User: The target is a KH domain-containing protein from Spiroplasma.

Target sequence: MYIKIIEQLIEPILLEDIDQVEIREISKNENEVEVIILAPRAFFKKLIGKNGNIIQALSTLVNLKAEMNNQKVKVTVNELS

Starting nanobody, numbered sequentially along the chain: QVQLQESGGGLVQAGGSLRLSCAASGSVSSINDVDWDRQAPGKQRELVATIFGYGSTRYADSVKGRFTISRDNAKNTVYLQMNSLKPEDTAVYYCNAEIIDRGDYYRDYWGQGTQVTVSS

Advisor: All structures and binding outcomes here are computed predictions rather than measurements.

User: What does Y105->W do in the nanobody's CDR3?

Advisor: It comes out behind the starting design, our baseline, in the prediction. Y105 rests against the target's R41 and F44, whereas the tryptophan variant cannot be placed reliably. The larger ring may fit that helical surface poorly.

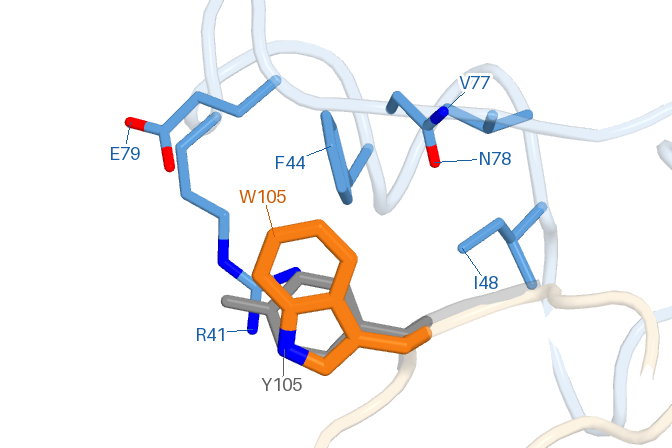
Y105->W near target R41 and F44, with the old side chain gray, the new one orange and target residues blue. These views use one predicted model apiece and draw its polar contacts as dashes; the description keeps to bonds found in a majority of the models.

User: How about R58->T in CDR2 with I100->E in CDR3?

Advisor: The pair is expected to hurt badly. Binder R58 lies along target E67 and hydrogen-bonds to the backbone of Q71, while binder I100 touches target I48 and G52. Threonine has less reach, and glutamate brings charge to a nonpolar patch. Either could be responsible, and the variant's binding mode is uncertain.

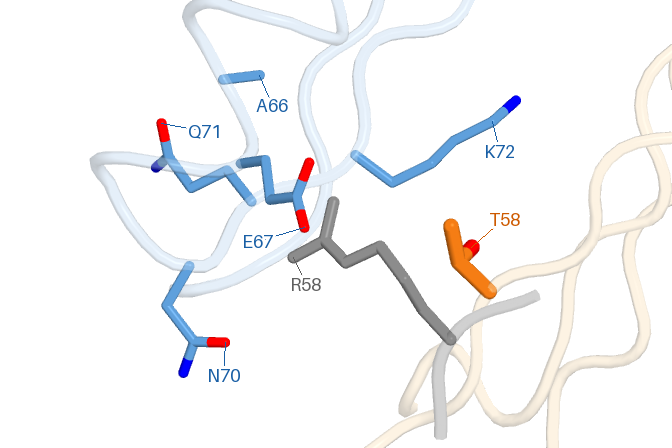
R58->T beside target E67 and Q71.

User: And S30->D in CDR1 with T50->R in CDR2?

Advisor: This variant falls far behind in the prediction, with no dependable pose. Binder S30 only grazes target N51 and Q56, but T50 sits against target K72. An arginine there could crowd and repel the lysine, though its effect cannot be separated from the aspartate's.

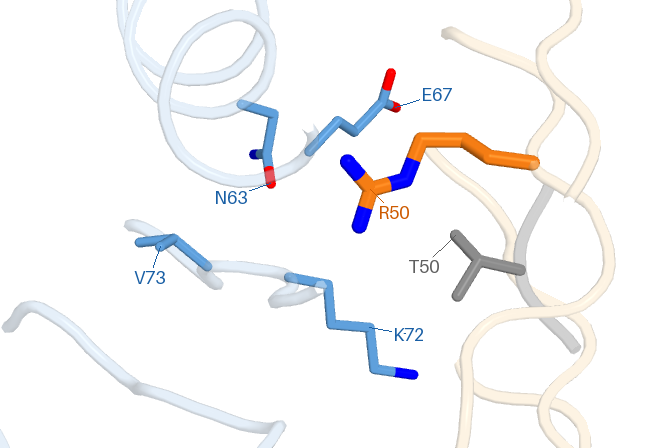
T50->R near target N63, E67 and K72.

User: What happens with I100->M alone?

Advisor: It is expected to hurt severely. The isoleucine meets target I48 and G52, and with methionine the complex is no longer predicted with confidence. Both are hydrophobic, so shape is the likelier issue: a longer side chain may lack room here.

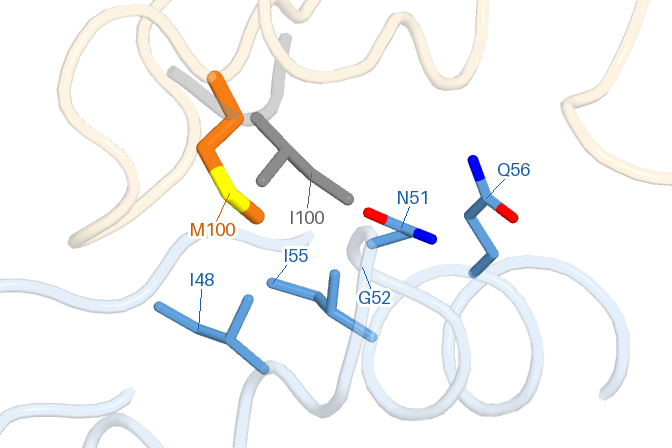
I100->M near target I48, G52 and I55.

User: What about D35->S in CDR1 and Y54->K in CDR2?

Advisor: Together they land far behind in the prediction, and the pose is unresolved. Binder D35 touches target K72 and forms a salt bridge with K74, despite the nearby negative charge of E32. Binder Y54 leans on target T60. Removing an acid and adding a lysine plausibly suits this lysine-bearing face poorly.

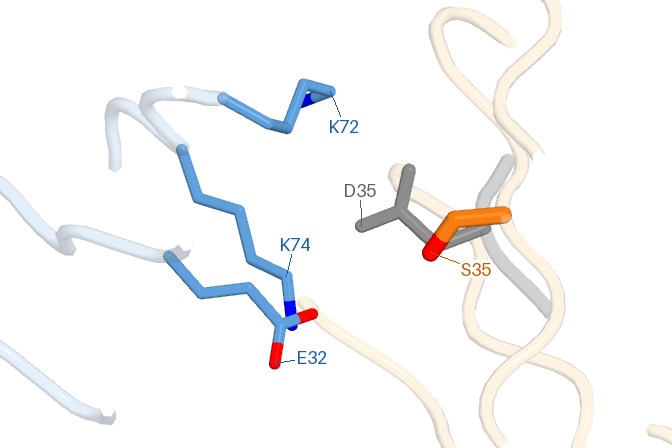
D35->S among target E32, K72 and K74.

User: Suppose we combine Y54->W and R58->E in CDR2 with R107->H in CDR3.

Advisor: The prediction puts that far behind, without a trustworthy placement. In the baseline, Y54 contacts target T60, R107 skims T76 and N78, and R58 reaches E67 and Q71. Glutamate at 58 would face another acid and could not donate arginine's hydrogen bond. That is a plausible cause, although the other edits may contribute.

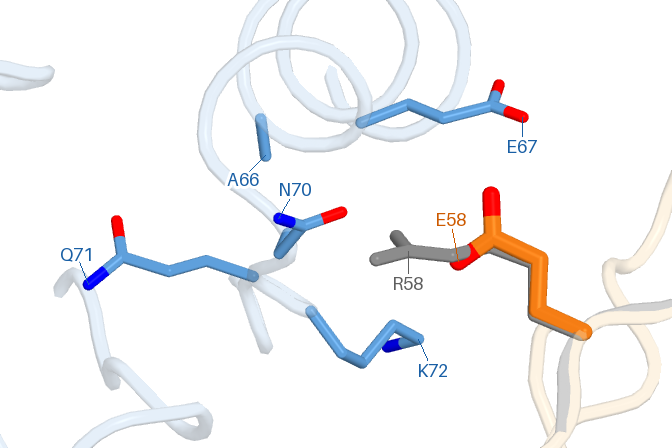
R58->E near target E67 and Q71, with the variant laid onto the baseline pose.

User: How does Y54->S fare with the CDR3 edits N96->E and D104->F?

Advisor: The combination is expected to hurt. It alters the ring against target T60, the asparagine that hydrogen-bonds to target K74, and an aspartate lightly touching target F44, K45 and I48. Glutamate near lysine and phenylalanine near hydrophobic residues both sound reasonable, but no clear pose emerges to show what goes amiss.

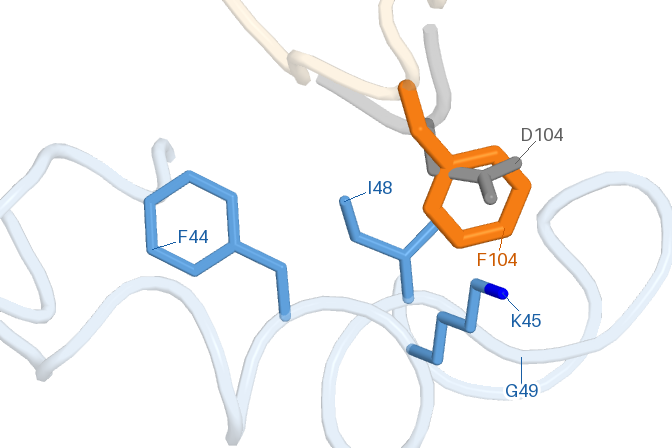
D104->F near target F44, K45 and I48.

User: And D104->E by itself?

Advisor: It comes out far behind in the prediction, and its docking is uncertain. The charge is preserved, and D104's faint contacts with target F44, K45 and I48 do not explain so large a loss. Perhaps the short aspartate helps shape CDR3.

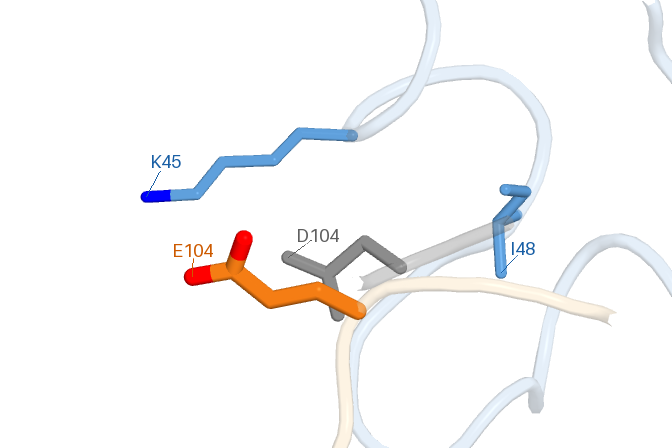
D104->E beside target K45 and I48.

User: What do E98->S and I100->V do in CDR3?

Advisor: They are expected to help, and this variant becomes the baseline. Serine gives up E98's salt bridge with target K72 and just brushes K74. Valine keeps the contact with target I48 but leaves G52. Elsewhere, binder D35 gains a salt bridge with K72, framework L47 reaches that same lysine, and S30 hydrogen-bonds to the backbone of target N51. Smaller side chains may let the interface settle differently, but neither edit can claim the gain alone.

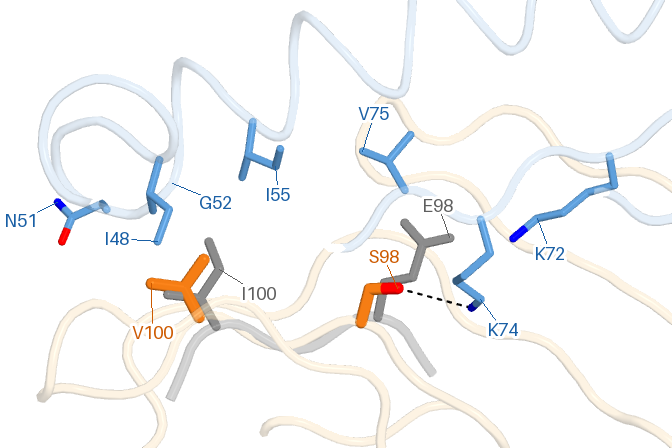
I100->V and E98->S near target I48, K72 and K74.

User: What about Y106->W, also in CDR3?

Advisor: It comes out level in the prediction, so tyrosine stays. Y106 lies against target I48, I55, T76 and V77. Tryptophan keeps both isoleucines, trades the other contacts for Q56 and hydrogen-bonds to the backbone of V75. Binder Y54 gains a hydrogen bond to the backbone of target N53 but leaves T60, and binder D104 slips off K45. The gains and losses seem to cancel.

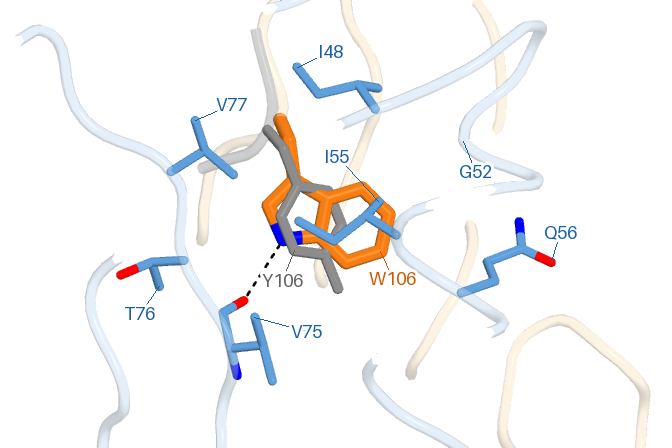
Y106->W among target I48, I55, Q56 and V75.

User: How does V100->S compare?

Advisor: It is expected to make no real difference, and valine remains. Serine has only a faint contact with target I48, where valine nestles against it, and binder Y106 loses touch with T76. Given the methionine result, compactness seems more important at 100 than hydrophobicity.

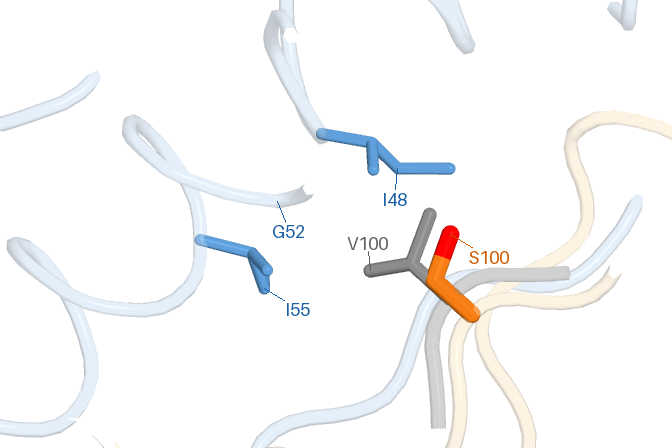
V100->S near target I48, G52 and I55.

User: And D108->S, toward the end of CDR3?

Advisor: That comes out ahead in the prediction and is carried forward. Serine still rests against target K74, though the aspartate's salt bridge is gone. Meanwhile, binder D104 exchanges its packing against target K45 for a salt bridge, and binder Y105 hydrogen-bonds to E79. The benefit may come from these shifts along the loop, or from removing an acid that lies near target E34 in the starting design.

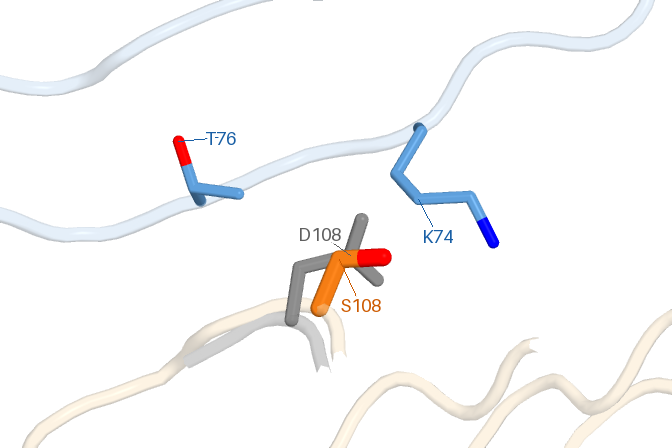
D108->S beside target K74 and T76.

User: What happens with V28->I in CDR1, Y54->N in CDR2 and G103->D in CDR3?

Advisor: The trio is expected to help, and all three join the baseline. Residue 28 has no lasting target contact either way. Asparagine only skims target T60, where tyrosine covers Q56, A57 and T60. Residue 103 keeps its backbone hydrogen bond to target R41, now with an acid near that positive charge. Binder D33 regains packing and a salt bridge with target K72, while N96 loses a hydrogen bond to K74 and D35 again approaches E32. Credit cannot be assigned, but the ring at 54 appears dispensable.

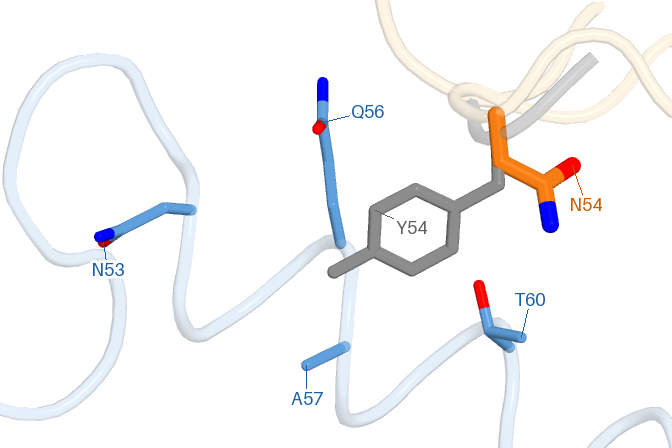
Y54->N near target Q56, A57 and T60.

User: What does D101->T do in CDR3?

Advisor: It moves ahead in the prediction and becomes the baseline. Neither residue keeps steady contact with the target, so the effect is probably indirect, perhaps through loop shape or reduced negative charge. Binder Y105 switches its hydrogen bond from target E79 to R41, and D104 returns to packing against K45 in place of a salt bridge.

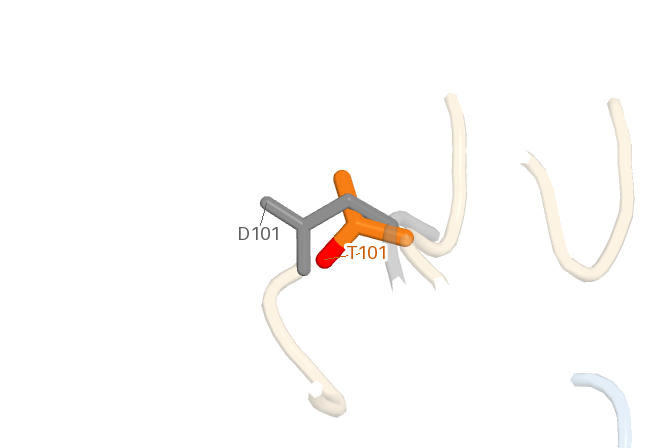
D101->T, with no target residue close enough to be drawn.

User: How about D35->Y with Y105->I?

Advisor: A large loss is predicted, along with an ill-defined pose. Binder D35 now forms salt bridges with both target K72 and K74, which tyrosine cannot do. Binder Y105 covers target R41 and F44 and hydrogen-bonds to R41, and isoleucine has neither ring nor hydroxyl. Either loss could be enough.

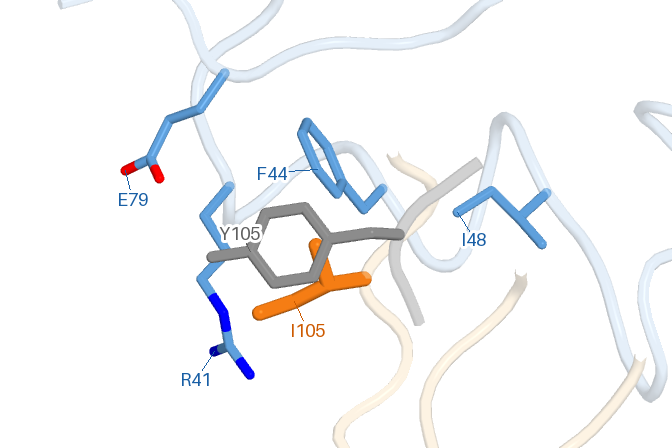
Y105->I near target R41 and F44.

User: And R58->K with S98->K?

Advisor: These are expected to hurt greatly, and the prediction settles on no convincing arrangement. Lysine at 58 preserves the charge but may not reproduce arginine's fit against target E67 and the Q71 backbone. Binder S98 now hydrogen-bonds to target K74, so lysine there would set one positive charge against another. The two effects cannot be separated.

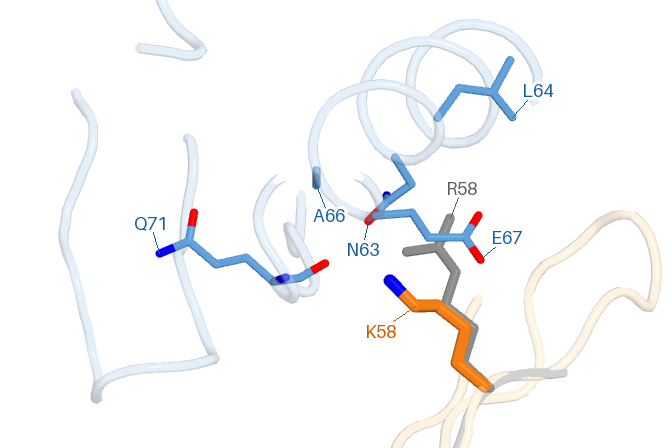
R58->K near target E67 and Q71, with the variant laid onto the baseline pose.

User: What does Y106->W do on the present baseline?

Advisor: Here it comes out far behind in the prediction, although it is neutral on the earlier baseline. Tryptophan still touches target I48, I55, T76 and V77 and hydrogen-bonds to the V75 backbone, but tyrosine's packing against V75 and its main-chain hydrogen bond with V77 disappear. In CDR1, N32 leaves target Q56, and D33 loses both its packing and salt bridge with K72. The bigger ring may shift the whole nanobody, so an edit's effect can depend on the surrounding design.

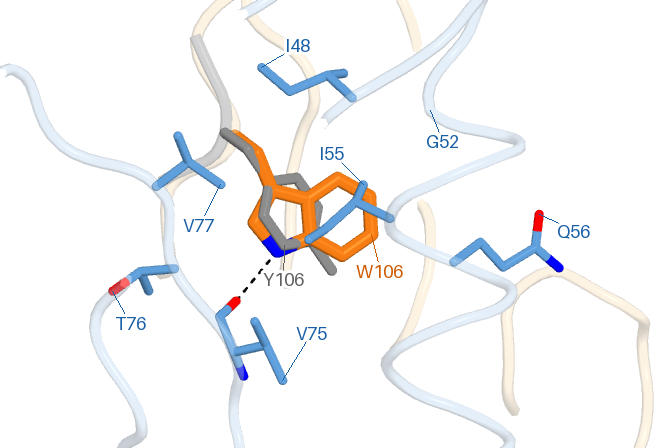
Y106->W among target I48, I55, V75 and V77.

User: What about D33->W in CDR1 with D103->W in CDR3?

Advisor: The pair is expected to hurt heavily and leaves the pose in doubt. Binder D33 hydrogen-bonds to target S59 and pairs with K72, while D103 binds target R41 through its backbone. Tryptophans remove both negative charges and add considerable bulk, and either site may be unable to take that.

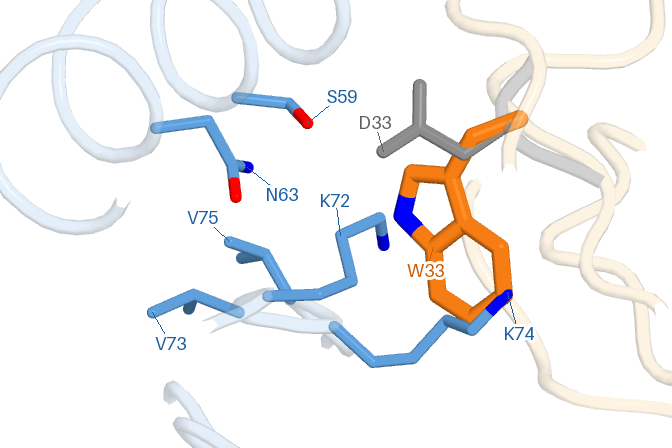
D33->W near target S59 and K72, with the variant laid onto the baseline pose.

User: Which design is best overall, and what does this target want from a binder?

Advisor: The best carries V28->I, Y54->N, E98->S, I100->V, D101->T, G103->D and D108->S. It comes out far ahead of the start in the prediction, with a confidently modelled interface.

Final sequence: QVQLQESGGGLVQAGGSLRLSCAASGSISSINDVDWDRQAPGKQRELVATIFGNGSTRYADSVKGRFTISRDNAKNTVYLQMNSLKPEDTAVYYCNASIVTRDDYYRSYWGQGTQVTVSS

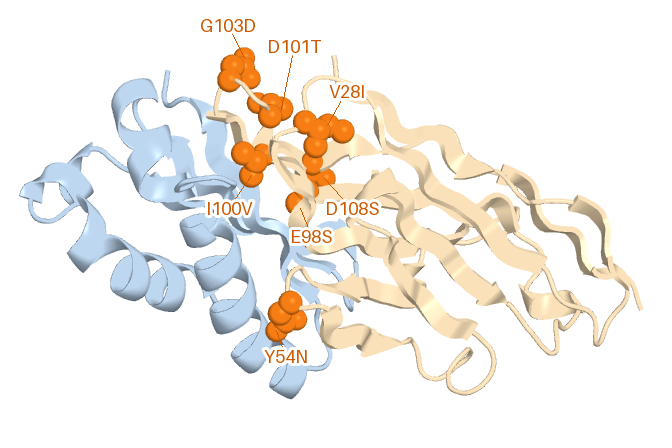
The final complex, with the target pale blue, the binder pale orange and side chains that differ from the start as orange spheres.

The predictions favor short acids at binder 33 and 35 facing target K72 and K74, with L47, T50 and F52 around K72 and arginine at 58 reaching E67 and Q71. Evidence for those choices comes from contacts and combined edits. Single edits support tyrosine over tryptophan at 105, against target R41 and F44, and at 106, against I48, I55 and the V75 to V77 strand. They also support aspartate over glutamate at 104, near K45.

Elsewhere, the predictions favor modest side chains: serine at 98 and 108 beside target K74, valine or serine at 100 beside I48, and threonine at 101. More salt bridges are not automatically better, since those at 98 and 108 are given up in variants that come out ahead. The edits to avoid are longer side chains at 100 and 104, larger rings at 105 and 106 and, more tentatively, new positive charges facing the target's lysines.